The starting design was a 70-residue minibinder, with three strands and two helices, set against a cohesin domain-containing protein from Cyanophyceae.

Target sequence: MPNIINVGFSIQVEGGPQVPVAPIKIPVEAYDKIEVSVKPGAEVDIDVQPGEKAVSFLLIKSSMYTPSDAADDKKLTYQPQGKPAISLDNPQIYLGTESITTLLGAVKKIKFSNKLEDEAAGSGGGAAGTIATAGAEKDPAVIEILVGRDATLPAPAPEPSSTPAPETAPSP

Starting binder sequence: GEINIEIDMFIKGKVVTVTITIVEDGEEETFVEVYDDLEKVLNELARYFGNPTAAQSVKQFLRAVLEANQ

Predicted structure:
């Protein structure tokens, strides 16, 4: 029995008409919740839909978000494979296979990058720079991904093999 | 389980307030975001609709309303 994701819309213009928008029902055969923690300065690759089934619903939410005035190098971002990185500055909701494919591509993998370290760095928090930050005082970004797709195996979340450390600079 | 999502947009001049309420298995979360850039809001609409044609229709209507309010 398929699950139904119910989506209601309400659009109101001050001093104008209410904009009628029909509710949307998205049938999914199954959905998965993927949770990942991204420490400050880290990047994590997540297999969202490694198989061939289409993604019909995608929700990305987090315990913290990029502030609206954040510098380009101080953002929490997500990057679908083959697409530009997108700032994770609010919950991201994608409804429908056509919208998802158009905006995010196939959505096989998403890379999350957490550069929200400036809370401690801004205050001088006893640490210098990104790598030298004492690792216990800052919360990771806890990201929840809800994926609605055909009823296939949930992709196991492989531990990313990539180290969040910067690429080794060549030693001059 | 069941997921219910309500997306409420309130438009005042150039400012758009988007309130997203997500109910998952009886647990409710609410998120509020304020935009002062119409182009950002139009891009967000593409995310919310599962159909580019529906998103375009809402964009056209919003543009007409915003022009009338200027």
């Amino acid at each position: 029995m398929p699950n139904i994701i119910n989506v209601g819309f309400s659009i109101q213009v001050e001093g104008g008409p209410q904009v009628p928008v029909a509710p949307i029902k998205i049938p999914v055969e199954a959905y998965d919740k993927i949770e990942v923690s991204v420490k400050p300065g880290a990047e994590v690759d997540i297999d969202v839909q490694p198989g061939e089934k289409a993604v019909s619903f995608l929700l990305i939410k987090s315990s913290m978000y990029t502030p609206s005035d954040a510098a380009d190098d101080k953002k929490l971002t997500y990057q679908p494979q083959g697409k530009p990185a997108i700032s994770l500055d609010n919950p991201q909701i994608y409804l429908g296979t056509e919208s998802i494919t158009t905006l995010l591509g196939a959505v096989k993998k998403i890379k999350f990058s957490n550069k929200l370290e400036d809370e401690a760095a801004g205050s001088g928090g006893g640490a210098a720079g990104t790598i030298a930050t004492a690792g216990a005082e800052k919360d990771p970004a806890v990201i929840e991904i809800l994926v609605g797709r055909d009823a296939t195996l949930p992709a196991p979340a492989p531990e990313p093999s990539s180290t969040p450390a910067p690429e080794t600079a060549p030693s001059p | 389980g069941e997921i219910n999502i309500e997306i409420d947009m309130f438009i005042k001049g150039k400012v758009v307030t988007v309130t997203i309420t997500i109910v998952e298995d009886g647990e409710e979360e609410t998120f509020v975001e304020v935009y002062d850039d119409l182009e950002k809001v139009l891009n967000e609409l593409a995310r919310y609709f599962g159909n580019p044609t529906a998103a375009q229709s809402v964009k056209q209507f919003l543009r007409a309303v915003l022009e009338a309010n200027q």

The binder's first strand lay alongside the target's strand from Asn6 to Glu14, joined to it by backbone hydrogen bonds. Its other strands reached the target's Leu59, Lys61 and Asn90 to Ile93. The end of its first helix met the target's Phe9, Val21 and Gln92 to Ser99, while its second helix covered Val13, Pro17 and Val19.

All the structures and binding effects here came from computation, so none should be taken as an experimental finding. Each variant was compared with its parent, the best design up to that point.

## R47Q in the first helix

For the R47Q variant, we expected binding on par with the parent's. The binder's Arg47 had made a hydrogen bond to the target's Gln92. Glutamine gave that up but kept the contact with Tyr94 and the backbone bond to Leu95, and the binder's second helix gained some hydrophobic contact. The bond to Gln92 seemed dispensable here.

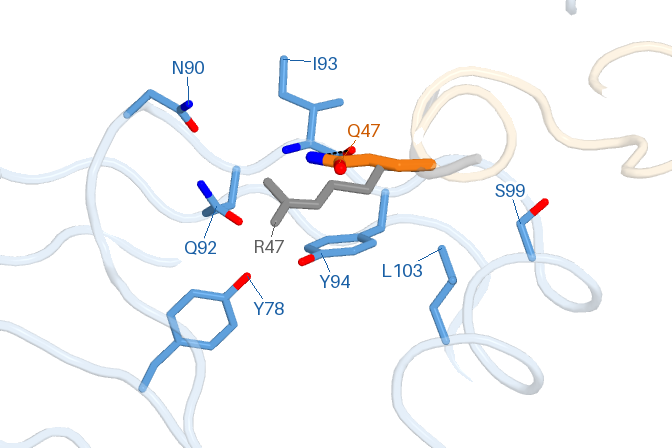
R47Q near the target's Gln92, Ile93 and Tyr94, with the old side chain in gray, the new one in orange and target residues in blue. Each close-up shows one of several predicted models, with close polar atoms joined by dashes; the text counts only contacts that most of the models share.

## E6Y in the first strand

The binder with E6Y was predicted to bind as avidly as the parent. Glu6 had rested against the target's Gly8, which tyrosine only grazed. Glycine has no side chain, so it probably offered the ring little to grip.

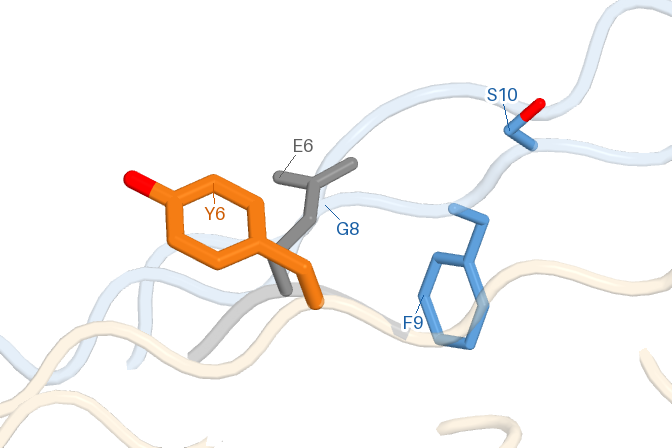
E6Y beside the target's Gly8, Phe9 and Ser10.

## F10Y in the first strand

No effect on affinity was expected from F10Y. Both rings lay against the target's Gln12 and Glu14, and the added hydroxyl found no steady partner.

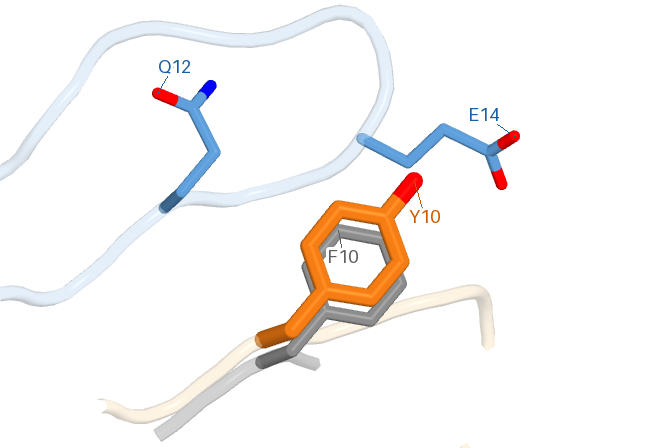
F10Y with the target's Gln12 and Glu14.

## F10N in the first strand

In the model, F10N left the binder no more or less sticky. Asparagine scarcely reached the target's Gln12 and Glu14, while the binder's Leu66 gained contact with the target's Val13. Taken with the tyrosine variant, this suggested that a ring on these polar neighbors contributed little.

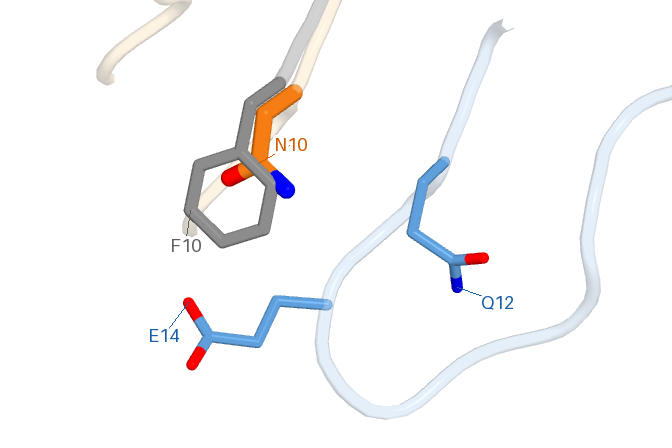
F10N with the target's Gln12 and Glu14.

## L38F in the first helix

What L38F did to predicted binding was essentially nothing. Neither side chain touched the target consistently, so the extra bulk had no surface to cover. Elsewhere, the binder's Glu33 lost contact with the target's Asn90, at no evident cost.

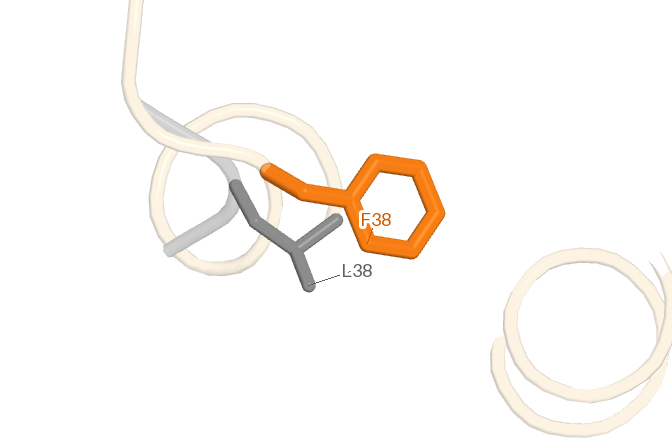
L38F, with the old binder laid onto the new pose and no target residue near enough to draw.

## N4A in the first strand

With N4A, we expected binding to match the parent's. Alanine could not keep the hydrogen bond from the binder's Asn4 to the target's Asn6. Such bonds often add little when water can satisfy both partners, which may have been the case here.

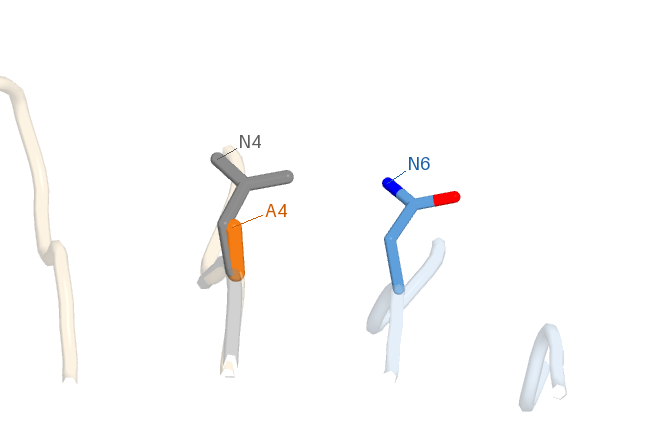
N4A opposite the target's Asn6.

## F31Y in the third strand

The binder carrying F31Y was modelled as holding the target about as tightly as the parent. Either ring sat against the target's Pro91, a natural partner for an aromatic face. The hydroxyl added no lasting bond, and the binder's Pro52 slipped from the target's Glu98.

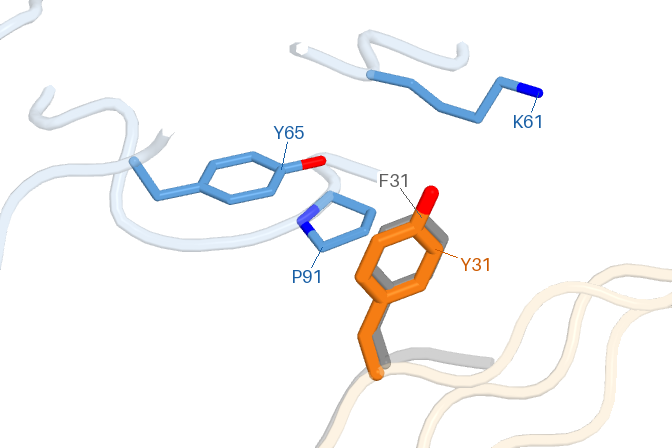
F31Y among the target's Lys61, Tyr65 and Pro91.

## G50M in the loop between the helices

The computed effect of G50M on affinity was negligible. Gly50 had made a backbone hydrogen bond with the target's Leu95. Methionine instead leaned on Ile24 and Leu95, and its backbone bonded to Ser99. The binder's Leu66 also replaced Val65 against the target's Val13. These exchanges may simply have balanced out.

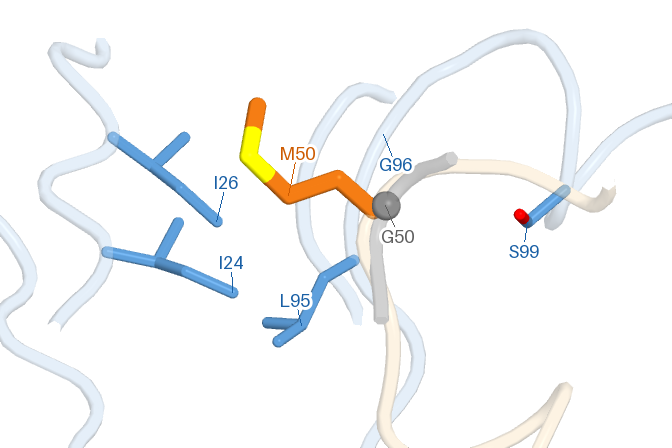
G50M near the target's Ile24, Leu95 and Ser99.

## F61P in the second helix

F61P made the binder neither more nor less sticky in the prediction. Phe61 had covered the target's Pro17 and Val19, whereas proline reached only Val19. Proline also tends to disrupt helices, and the contacts did not explain why it was tolerated.

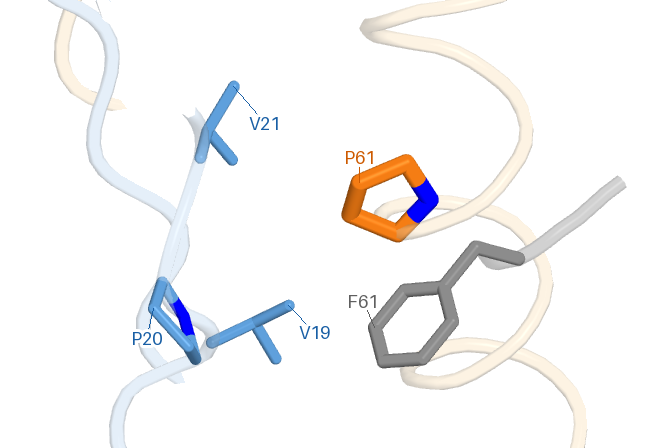
F61P by the target's Val19, Pro20 and Val21, with the old binder laid onto the new pose.

## Y48Q in the first helix

What Y48Q did to predicted binding was reduce it. The binder's Tyr48 had nestled against the target's Phe9. With glutamine, the model could not place the binder reliably, so the new contacts were uncertain. A flexible polar side chain was plausibly a poor substitute for a ring on this hydrophobic patch.

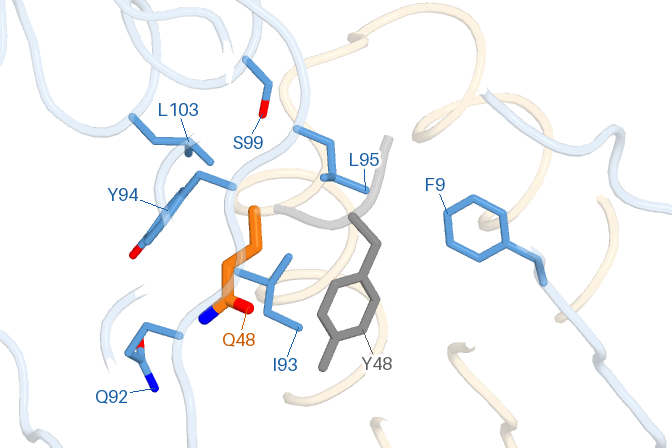
Y48Q near the target's Phe9, Ile93 and Leu95, with the variant laid onto the parent's pose.

## D8Q in the first strand

For D8Q, expected binding stayed level with the parent's. Aspartate and glutamine alike only brushed the target's Ser10. The binder's third strand picked up contacts with the target's Lys61 and Pro91, without evident benefit.

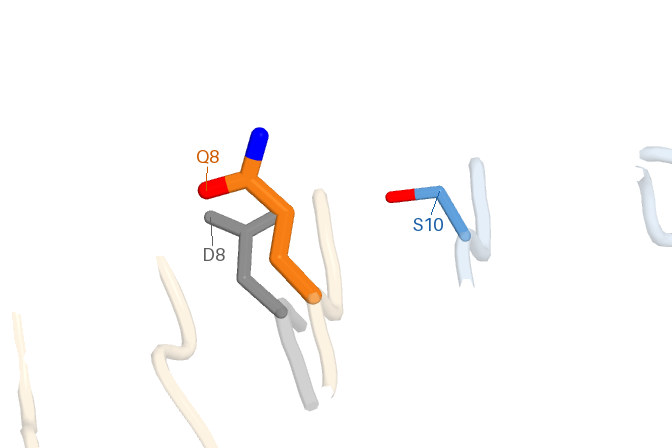
D8Q beside the target's Ser10.

## P52F in the second helix

The P52F binder was predicted to bind just as avidly as its parent. Pro52 had touched the target's Glu98, while phenylalanine reached Ile24 instead. The binder's Asn51 took over at Glu98, and its Val58 met the target's Ile11. As with G50M, reaching Ile24 brought no net advantage.

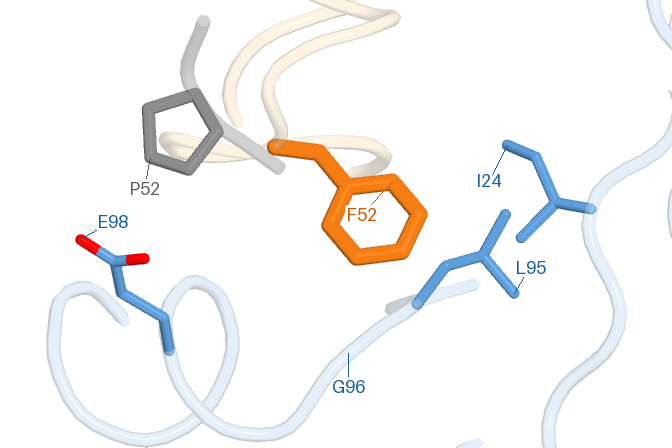
P52F near the target's Ile24, Leu95 and Glu98.

## E6N in the first strand

We expected no effect on affinity from E6N. Like tyrosine before it, asparagine made only glancing contact with the target's Gly8. Acidic, aromatic and neutral polar side chains had now fared alike, suggesting that this position mattered little.

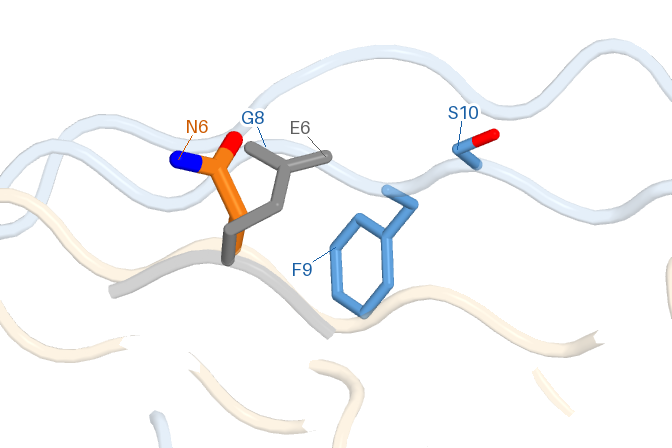
E6N alongside the target's Gly8, Phe9 and Ser10.

## I3M in the first strand

In the model, I3M rendered the binder stickier toward the target. Ile3 had touched the target's Ile5, Tyr31 and Leu146, with a backbone bond to Asn6. Methionine let go of Leu146, kept the rest and added a backbone bond with the target's Ile4. Its flexible, unbranched side chain may have let the strands pair further along. Although the binder's Glu24 lost its salt bridge to the target's Lys33, this variant became the parent.

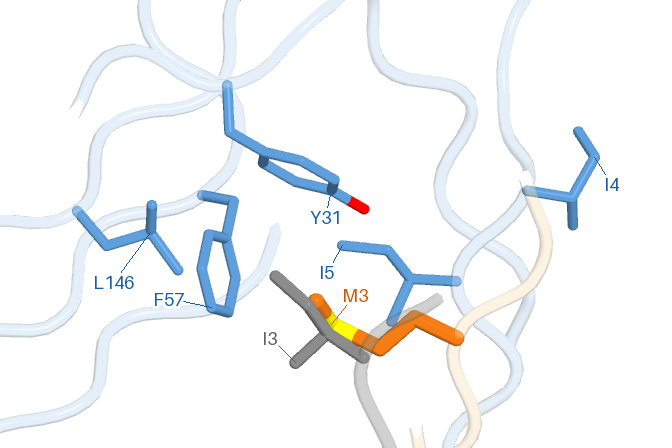
I3M among the target's Ile4, Ile5, Tyr31 and Leu146.

## F49I in the first helix

What F49I did to predicted binding, relative to the I3M parent, was improve it greatly. Isoleucine touched the target's Phe9 and Val21, just as phenylalanine had, though a backbone bond to Ser99 was lost. Elsewhere, the binder's Arg47 and Asn69 gained hydrogen bonds to the backbone of the target's Ile93 and Glu14, respectively.

The local contacts alone did not explain so large an effect. Perhaps the smaller side chain let both helices settle more closely. The change was carried forward with I3M.

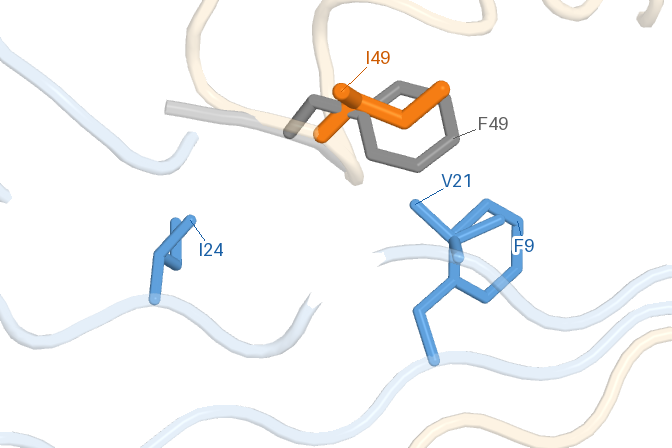
F49I facing the target's Phe9, Val21 and Ile24.

## D8N in the first strand

For D8N, we expected binding comparable to that of the I3M/F49I parent. Asp8 now formed a hydrogen bond with the target's Ser10, and asparagine preserved it, so the charge appeared unnecessary. The binder's Val58 lost touch with the target's Val21.

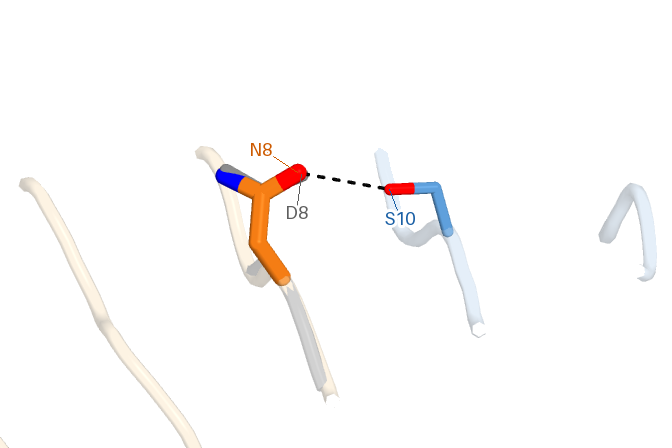
D8N next to the target's Ser10.

## M9I in the first strand

The binder with M9I was predicted to bind less avidly than the parent. Met9 had reached both Phe9 and Ile11 of the target. Isoleucine kept Ile11 and the backbone bonds to Ser10 and Gln12, but lost Phe9, probably because it is shorter. The binder's Asp8 also lost its bond to Ser10, and gains and losses elsewhere, including around the target's Asn90, did not make up the difference.

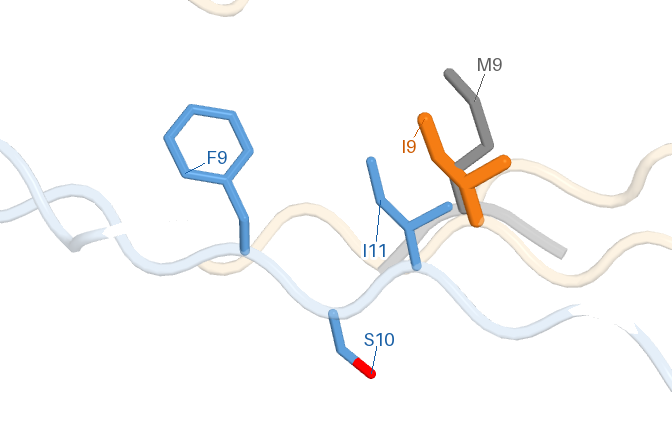
M9I against the target's Phe9, Ser10 and Ile11.

The best design overall was therefore I3M/F49I, with a confidently modelled interface and far better predicted binding than the start.

Final binder sequence: GEMNIEIDMFIKGKVVTVTITIVEDGEEETFVEVYDDLEKVLNELARYIGNPTAAQSVKQFLRAVLEANQ

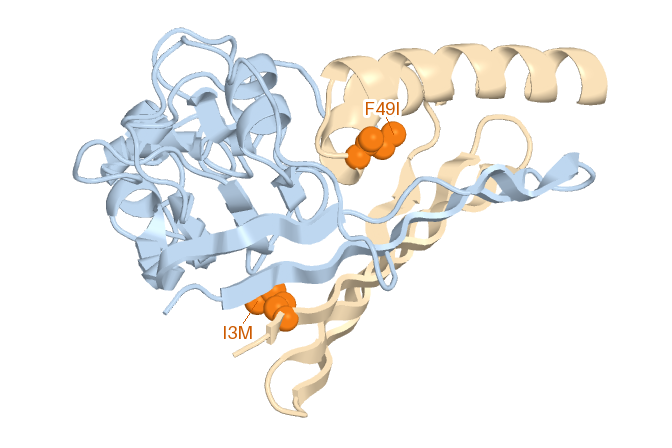
The final complex, with the target in pale blue, the binder in pale orange and the side chains changed by I3M/F49I as orange spheres.

So what did this target want? The predictions favored a binder strand paired with the target's backbone from Ile4 to Glu14, through binder positions 3, 5, 7, 9 and 11, all hydrophobic. They also favored nonpolar cover for the target's Phe9, supplied by the binder's Ile7, Met9, Tyr48 and Ile49. Long, flexible methionine was preferred to isoleucine at 3 and 9, an aromatic ring to glutamine at 48, and compact isoleucine to phenylalanine at 49.

Around that core, the binder's Phe31 and Arg47 met the target between Pro91 and Leu95, and its second helix covered Val13, Val19 and Val21. Binder positions 4, 6, 8, 10, 31, 38, 47, 50, 52 and 61 accepted the changes tried without predicted gain. The changes to avoid, on these predictions, were those that took hydrophobic contact away from the target's Phe9: a polar side chain at 48 or a shorter, branched one at 9.